Engineer: The target is the N-acetyltransferase GCN5 from Legionella: MKNLQIKLTGTLSEDIETRMEQGFIEYEKEHGIEINYKRFYFLLLDEQEIAFGVLNAFTVYEEIYVDDLWIDKSIRGQGYGRLLLTALEDHFTGKGYNNINLVTNAFQAPAFYKKCGYEVEFVRENKTNPKLTKTFFIKYF

The starting binder is: SLREFIREQVQRLFPGVDTDDLPDPVELPNNIIVFEAKVRWNGQRMFVRLTIERRTEDGRDVYFLDGIVIWMLPDSDDQ

Here is the predicted structure of the unmutated complex.
């Protein structure tokens, strides 16, 4: 009989992480699924290669999740966020992906994503702090 | 056609940019095509490079973007 305990930790050792990941890989194989996880970045650079914008995203299964979209304050409001999103969309068109999705808080940029043609999937209301209400956006290919 | 594909991509990236006189792309080995242009979009000079793959599907050429590079260029190189 195994004596088991529950431990809270802020870190995960490499050997525990590897064992966990191998288990997920084996389970995914049993179902004929590959995770297809790849993190990548689109950069908006000036001619000196200084970054003024970053789109940080990853693929997972047949989806693309946008983690961060940052435009330097000096050039905000001039269409560069839309430009990076369009570059992402056009890069992945016709390559078997189903959608691009993301989440933004009410204090961040929900109006911007609507203007970019993303549709609201649902809203998770935060009644005690409405600025932290989350809007879940999606755009299908 | 390749020219139509390029024009559509430039129009999506830079709405309102004139696409009638875009430069010719360069065709490389292994069905890779590189297009480069400088455009003015909303008063901002931009450089774009598209890397395009040509595939043949059912006897027709089909084009896919393999890479996109976009730079903001200075408005004046004459300072």
């Amino acid at each position: 009989m195994k004596n088991l305990q529950i431990k809270l930790t802020g870190t995960l050792s490499e050997d525990i992480e590897t064992r966990m990941e191998q288990g997920f890989i084996e389970y995914e194989k049993e179902h004929g699924i590959e995770i297809n996880y790849k993190r990548f970045y689109f950069l908006l650079l000036d001619e000196q290669e200084i970054a003024f914008g970053v789109l940080n995203a990853f693929t997972v299964y047949e989806e693309i999740y946008v983690d961060d979209l940052w435009i330097d304050k000096s050039i905000r409001g001039q269409g560069y966020g839309r430009l990076l999103l369009t570059a992402l969309e056009d890069h992945f068109t016709g390559k078997g992906y189903n959608n691009i999705n993301l989440v933004t808080n009410a204090f961040q940029a929900p109006a911007f994503y609507k203007k970019c043609g993303y549709e609201v999937e649902f809203v998770r209301e935060n009644k005690t702090n409405p600025k932290l209400t989350k809007t879940f956006f999606i755009k299908y290919f | 056609s390749l020219r139509e594909f390029i024009r559509e991509q430039v129009q999506r990236l830079f709405p309102g940019v004139d696409t009638d006189d875009l430069p010719d792309p360069v065709e490389l080995p292994n069905n890779i095509i590189v297009f480069e242009a400088k455009v003015r979009w909303n008063g901002q000079r931009m450089f774009v490079r598209l890397t395009i793959e040509r595939r043949t599907e059912d006897g027709r050429d089909v084009y896919f973007l393999d890479g996109i590079v976009i730079w903001m260029l200075p408005d004046s190189d004459d300072q």

Analyst: All structures and binding effects here come from computation, not measurement.

Engineer: Round 1 changes the binder's glutamine 9 to lysine, methionine 46 to tyrosine and isoleucine 70 to methionine. Which way does binding move?

Analyst: Sharply downward, by prediction, so the starting binder remains the template. Gln9 grazes target Asp90, while Met46 and Ile70 rest against target Tyr80 and Leu83. The variant has no reliable pose, perhaps because the new strand residues fit that hydrophobic patch poorly.

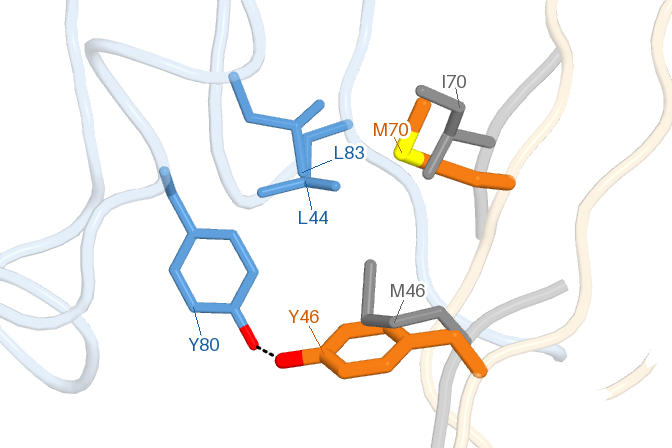
Isoleucine 70 to methionine and methionine 46 to tyrosine, with old side chains gray, new ones orange and target Leu44, Tyr80 and Leu83 blue. Only one of the repeated predictions is pictured each time, with dashes for its possible hydrogen bonds; the text counts only contacts that most of the models share.

Engineer: Do arginine 12 to glutamate, phenylalanine 14 to leucine and aspartate 66 to glutamate reduce the hold?

Analyst: Yes, the predicted hold falls steeply, with no convincing placement. Helical Arg12 forms salt bridges with target Glu89 and Asp90, which glutamate would probably repel. Phe14's packing on target Leu83 and Asp66's glancing contacts could also matter.

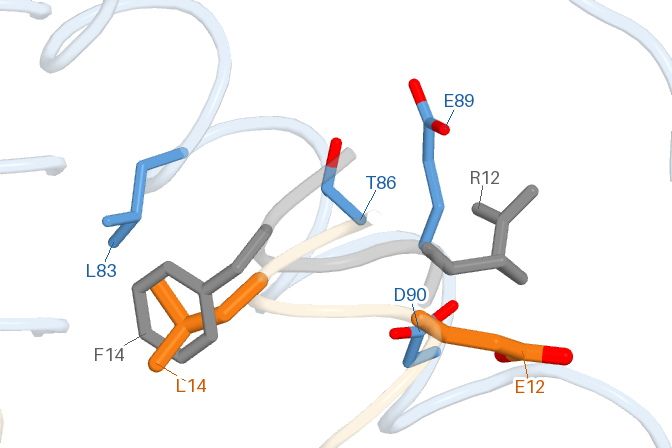
Arginine 12 to glutamate and phenylalanine 14 to leucine, with target Leu83, Thr86, Glu89 and Asp90.

Engineer: Would glutamine 9 to arginine, arginine 12 to tyrosine and methionine 46 to tyrosine hurt the grip?

Analyst: Yes, the modelled grip is far weaker and the pose uncertain. Tyrosine cannot replace Arg12's salt bridges, and a positive charge at 9 does not rescue this combination.

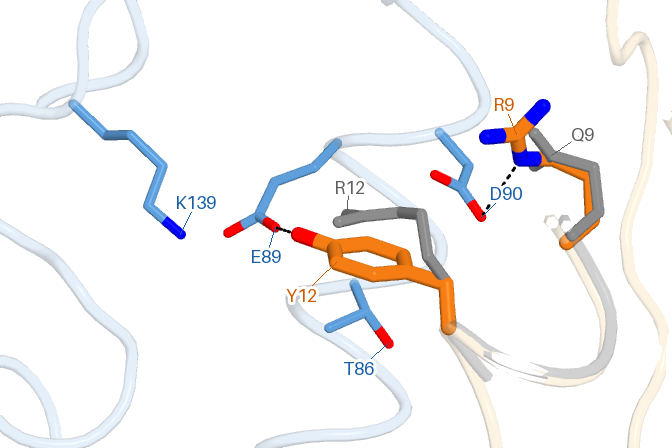
Arginine 12 to tyrosine and glutamine 9 to arginine, with target Thr86, Glu89, Asp90 and Lys139.

Engineer: Where do glutamine 9 to leucine, glutamine 11 to arginine, tryptophan 71 to lysine and proline 74 to serine push binding?

Analyst: Upward in the prediction, making this the template. Leu9 packs against target Asp90, while position 11 makes no lasting contact. Strand position 71 trades packing on target Leu45 for a salt bridge with Glu49. Loop position 74 goes from leaning on target Glu47 to hydrogen bonding with it. Polar partners plausibly suit this acidic loop, though no edit is isolated.

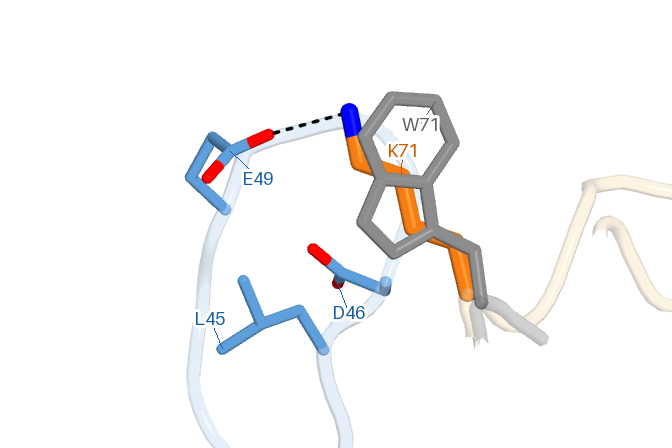
Tryptophan 71 to lysine, with target Leu45, Asp46 and Glu49.

Engineer: Do aspartate 21 to asparagine, threonine 51 to valine and aspartate 77 to proline loosen the hold?

Analyst: No, the computed hold becomes firmer, and all three join the template. These loop and strand positions make no steady target contact before or after, so contacts leave the gain unexplained.

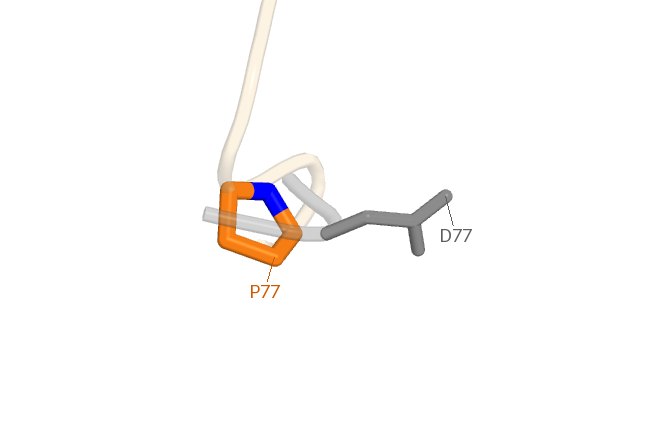
Aspartate 77 to proline, with no target residue near enough to draw.

Engineer: Would arginine 12 to tyrosine, glutamine 44 to lysine, isoleucine 68 to leucine and serine 74 to threonine hurt binding?

Analyst: Yes, predicted binding drops heavily, without a dependable pose. Losing Arg12's charge is again a suspect. However, Ile68 packs against target Phe42 and Ala87, Ser74 bonds to Glu47, and Gln44 brushes Tyr80, so blame is uncertain.

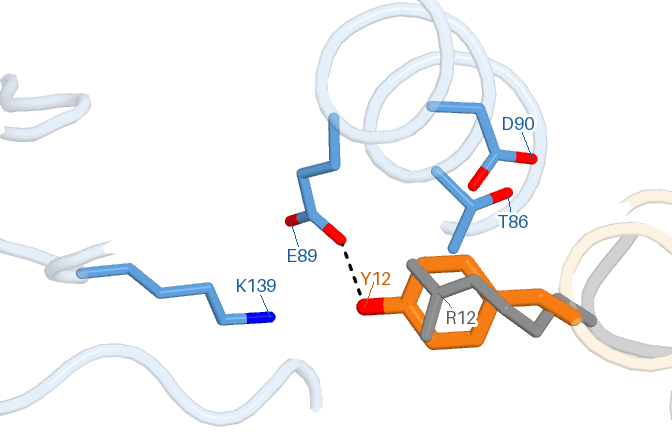
Arginine 12 to tyrosine, with target Thr86, Glu89, Asp90 and Lys139.

Engineer: In which direction do aspartate 18 to asparagine and asparagine 30 to aspartate push binding?

Analyst: Nowhere much, in the model, and the template stays. Neither loop position engages the target in either form.

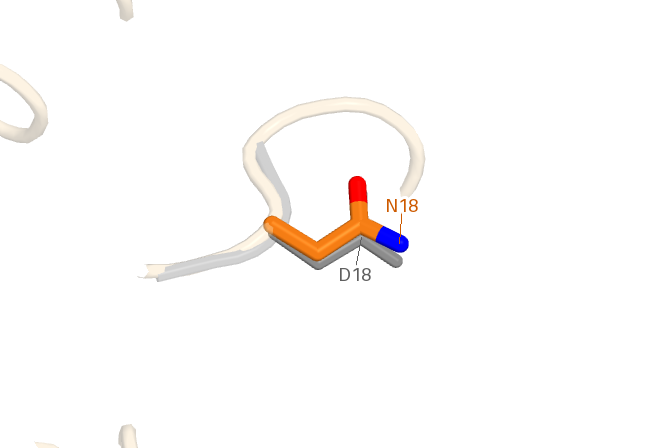
Aspartate 18 to asparagine, with no target residue in range.

Engineer: Do arginine 45 to leucine and valine 69 to glutamate reduce the hold?

Analyst: No, the predicted hold strengthens, and both strand edits enter the template. The contacts don't say why. Binder position 45 stays unengaged, and 69, previously unengaged too, brings a negative charge near target Glu49, normally unfavorable.

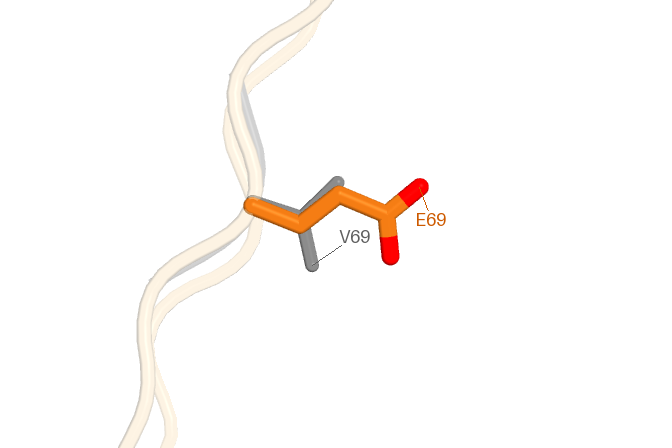
Valine 69 to glutamate, with no target residue close enough to show.

Engineer: Would glutamate 4 to aspartate and serine 76 to aspartate hurt the grip?

Analyst: No, it is expected to hold about steady, so the template stands. Neither the helix position nor the loop position has a regular target partner, before or after.

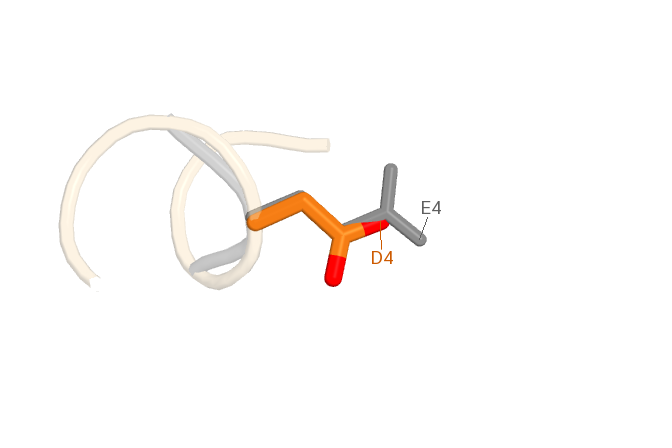
Glutamate 4 to aspartate, with no target residue nearby.

Engineer: Which way does glutamate 4 to aspartate go with proline 77 to aspartate?

Analyst: Predicted binding stays roughly put, as does the template. Neither gains a contact. Undoing Pro77 costs little here, suggesting that it does not carry round 5's gain alone.

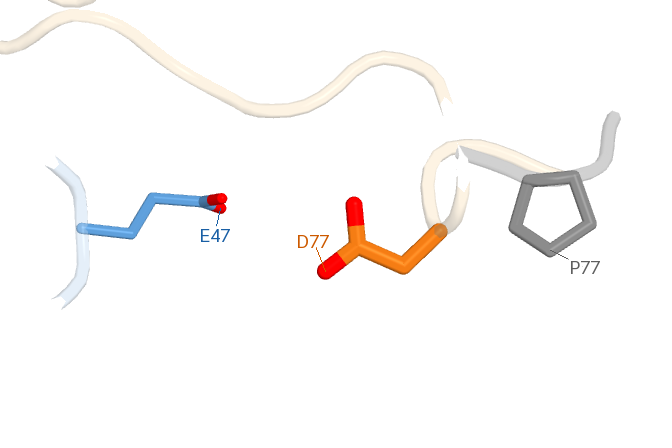
Proline 77 to aspartate near target Glu47, with the old binder laid onto the new pose.

Engineer: Do leucine 9 to asparagine, isoleucine 68 to tryptophan, lysine 71 to isoleucine and methionine 72 to valine weaken the hold?

Analyst: Yes, greatly in the prediction, which finds no trustworthy pose. Met72 nestles among target Leu44, Phe52, Ile75 and Tyr80, where valine may be too short. Isoleucine cannot keep Lys71's salt bridge, tryptophan may crowd target Phe42 and Ala87, and asparagine could give up Leu9's packing.

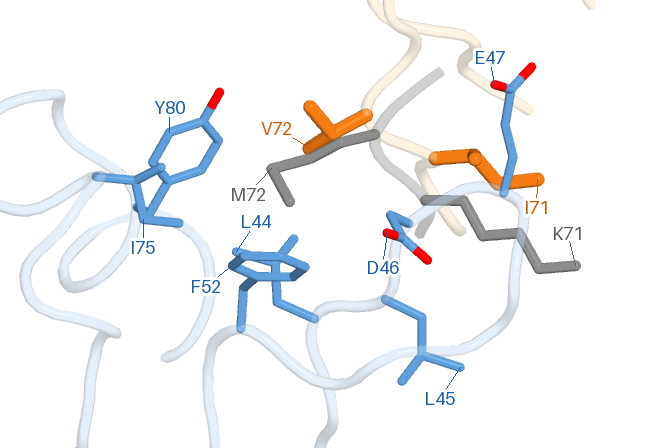
Methionine 72 to valine and lysine 71 to isoleucine, with target Leu44, Glu47, Phe52, Ile75 and Tyr80 among those drawn.

Engineer: Would arginine 3 to methionine and threonine 19 to valine hurt binding?

Analyst: No, computed binding is about level, and the template is unchanged. Neither the old nor the new side chains, in helix and loop respectively, settle against the target.

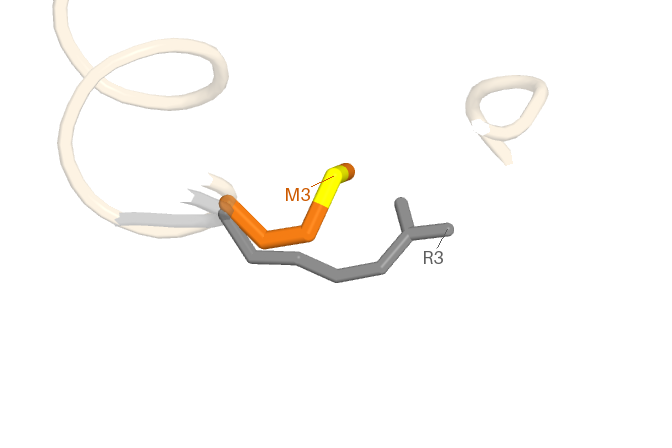
Arginine 3 to methionine, with no target residue within reach.

Engineer: Where do asparagine 30 to aspartate, serine 76 to aspartate and proline 77 to aspartate push binding?

Analyst: Nowhere appreciable, by prediction, so none is kept. Positions 30 and 76 remain unengaged. Asp77 comes near the like-charged target Glu47 with no evident cost.

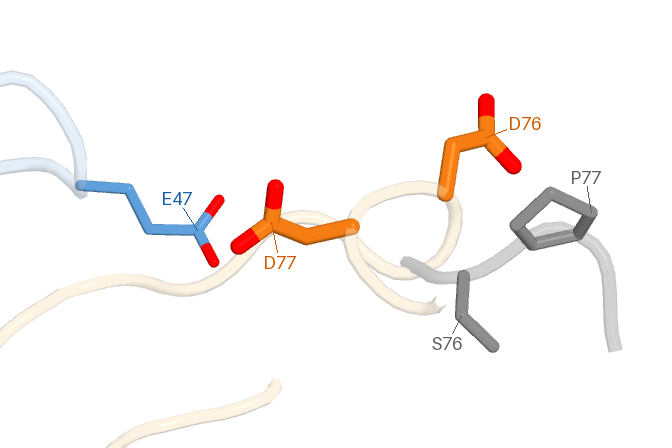
Proline 77 to aspartate and serine 76 to aspartate near target Glu47, with the old binder overlaid on the new pose.

Engineer: Do leucine 9 to isoleucine, leucine 13 to glycine, phenylalanine 64 to proline and leucine 65 to alanine reduce the hold?

Analyst: Yes, the modelled hold is much reduced. Ile9 still meets target Asp90, but where Leu13 covers target Leu83, Thr86 and Ala87, glycine only skims the first two. Binder positions 12 and 13 lose their backbone hydrogen bonds to target Arg82, and Pro15 leaves it too. Pro64 loses target Gly94, while Ala65 keeps backbone bonding but no packing on Asp90 or His91. New contacts with target Gln78 and His91 apparently cannot offset the lost packing.

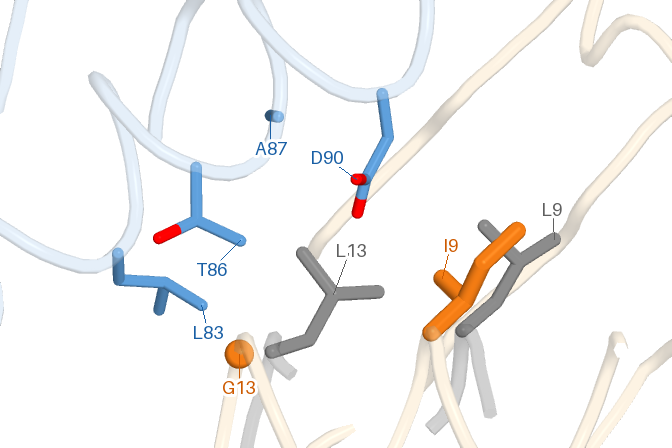
Leucine 13 to glycine and leucine 9 to isoleucine, with target Leu83, Thr86, Ala87 and Asp90.

Engineer: Would just asparagine 30 to aspartate and serine 76 to aspartate hurt the grip?

Analyst: No, the predicted grip is much the same, and the template holds. Both loop sites again lack a steady target contact.

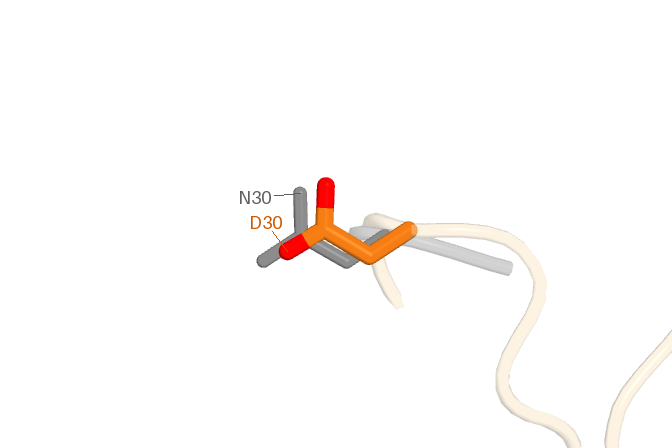
Asparagine 30 to aspartate, with no target residue close by.

Engineer: Which way do leucine 9 to lysine, methionine 46 to valine, leucine 65 to lysine and methionine 72 to valine push binding?

Analyst: Far downward in the model, with no settled pose. Both methionines touch target Tyr80, which shorter valines may miss. Lysines at 9 and 65 could pair with target Asp90, but they replace leucines that pack against it. The effects cannot be separated.

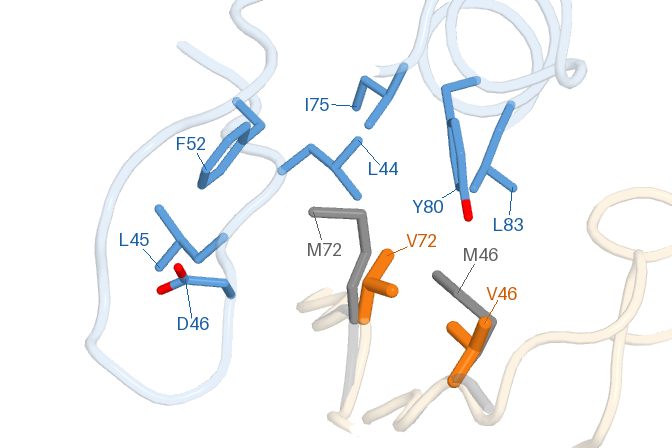
Methionine 72 to valine and methionine 46 to valine, with target Leu44, Phe52, Ile75, Tyr80 and Leu83 among those drawn.

Engineer: Do leucine 13 to phenylalanine, tryptophan 41 to tyrosine, leucine 73 to isoleucine and serine 74 to arginine loosen the hold?

Analyst: Yes, the expected hold is far poorer, and the placement doubtful. Phenylalanine may overfill Leu13's place on the target helix. Tyrosine offers less surface than Trp41, which spans target Gly79, Tyr80 and Leu83. Leu73's packing and Ser74's hydrogen bonds at target Glu47 are also at stake.

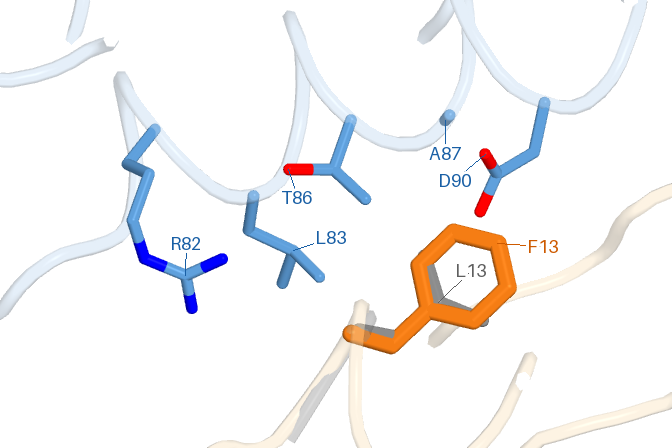
Leucine 13 to phenylalanine, with target Arg82, Leu83, Thr86, Ala87 and Asp90.

Engineer: Which design is best overall?

Analyst: The template carrying rounds 4, 5 and 8, predicted to bind far better than the start, with a confident interface: SLREFIRELVRRLFPGVDTDNLPDPVELPNNIIVFEAKVRWNGQLMFVRLVIERRTEDGRDVYFLDGIEIKMLSDSPDQ

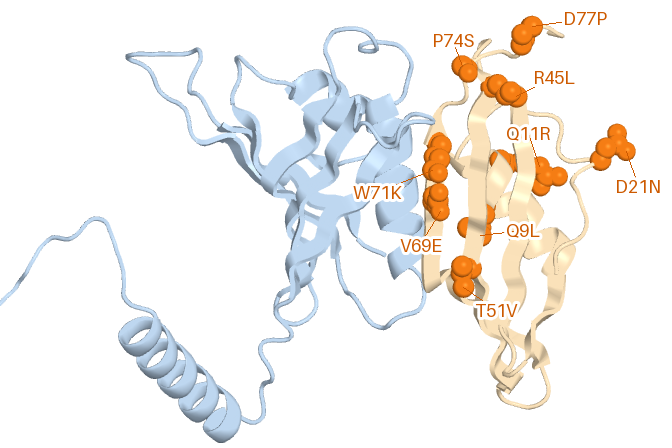
The whole final complex, target pale blue and binder pale orange, with side chains that differ from the start as orange spheres.

Engineer: What does this target want from a binder?

Analyst: The predictions favor hydrophobic cover for the target helix from Gly79 to His91, supplied by binder Leu9, Leu13, Phe14, Trp41, Met46, Leu65, Ile68 and Ile70. Binder Met72 provides a long, flexible side chain among target Leu44, Phe52, Ile75 and Tyr80, plus backbone bonds to Leu45 and Glu47.

Around that core, they favor complementary polar partners: binder Arg12 for target Glu89 and Asp90, Lys71 for Glu49, Asp66 for Lys95, and a small hydrogen-bonding Ser74 for Glu47.

They disfavor removing the charge at binder position 12, shortening the methionines, or resizing the side chains at 13 and 68, although each was only tried alongside other edits. Binder positions 3, 4, 18, 19, 30, 76 and 77 appear tolerant of the substitutions tried.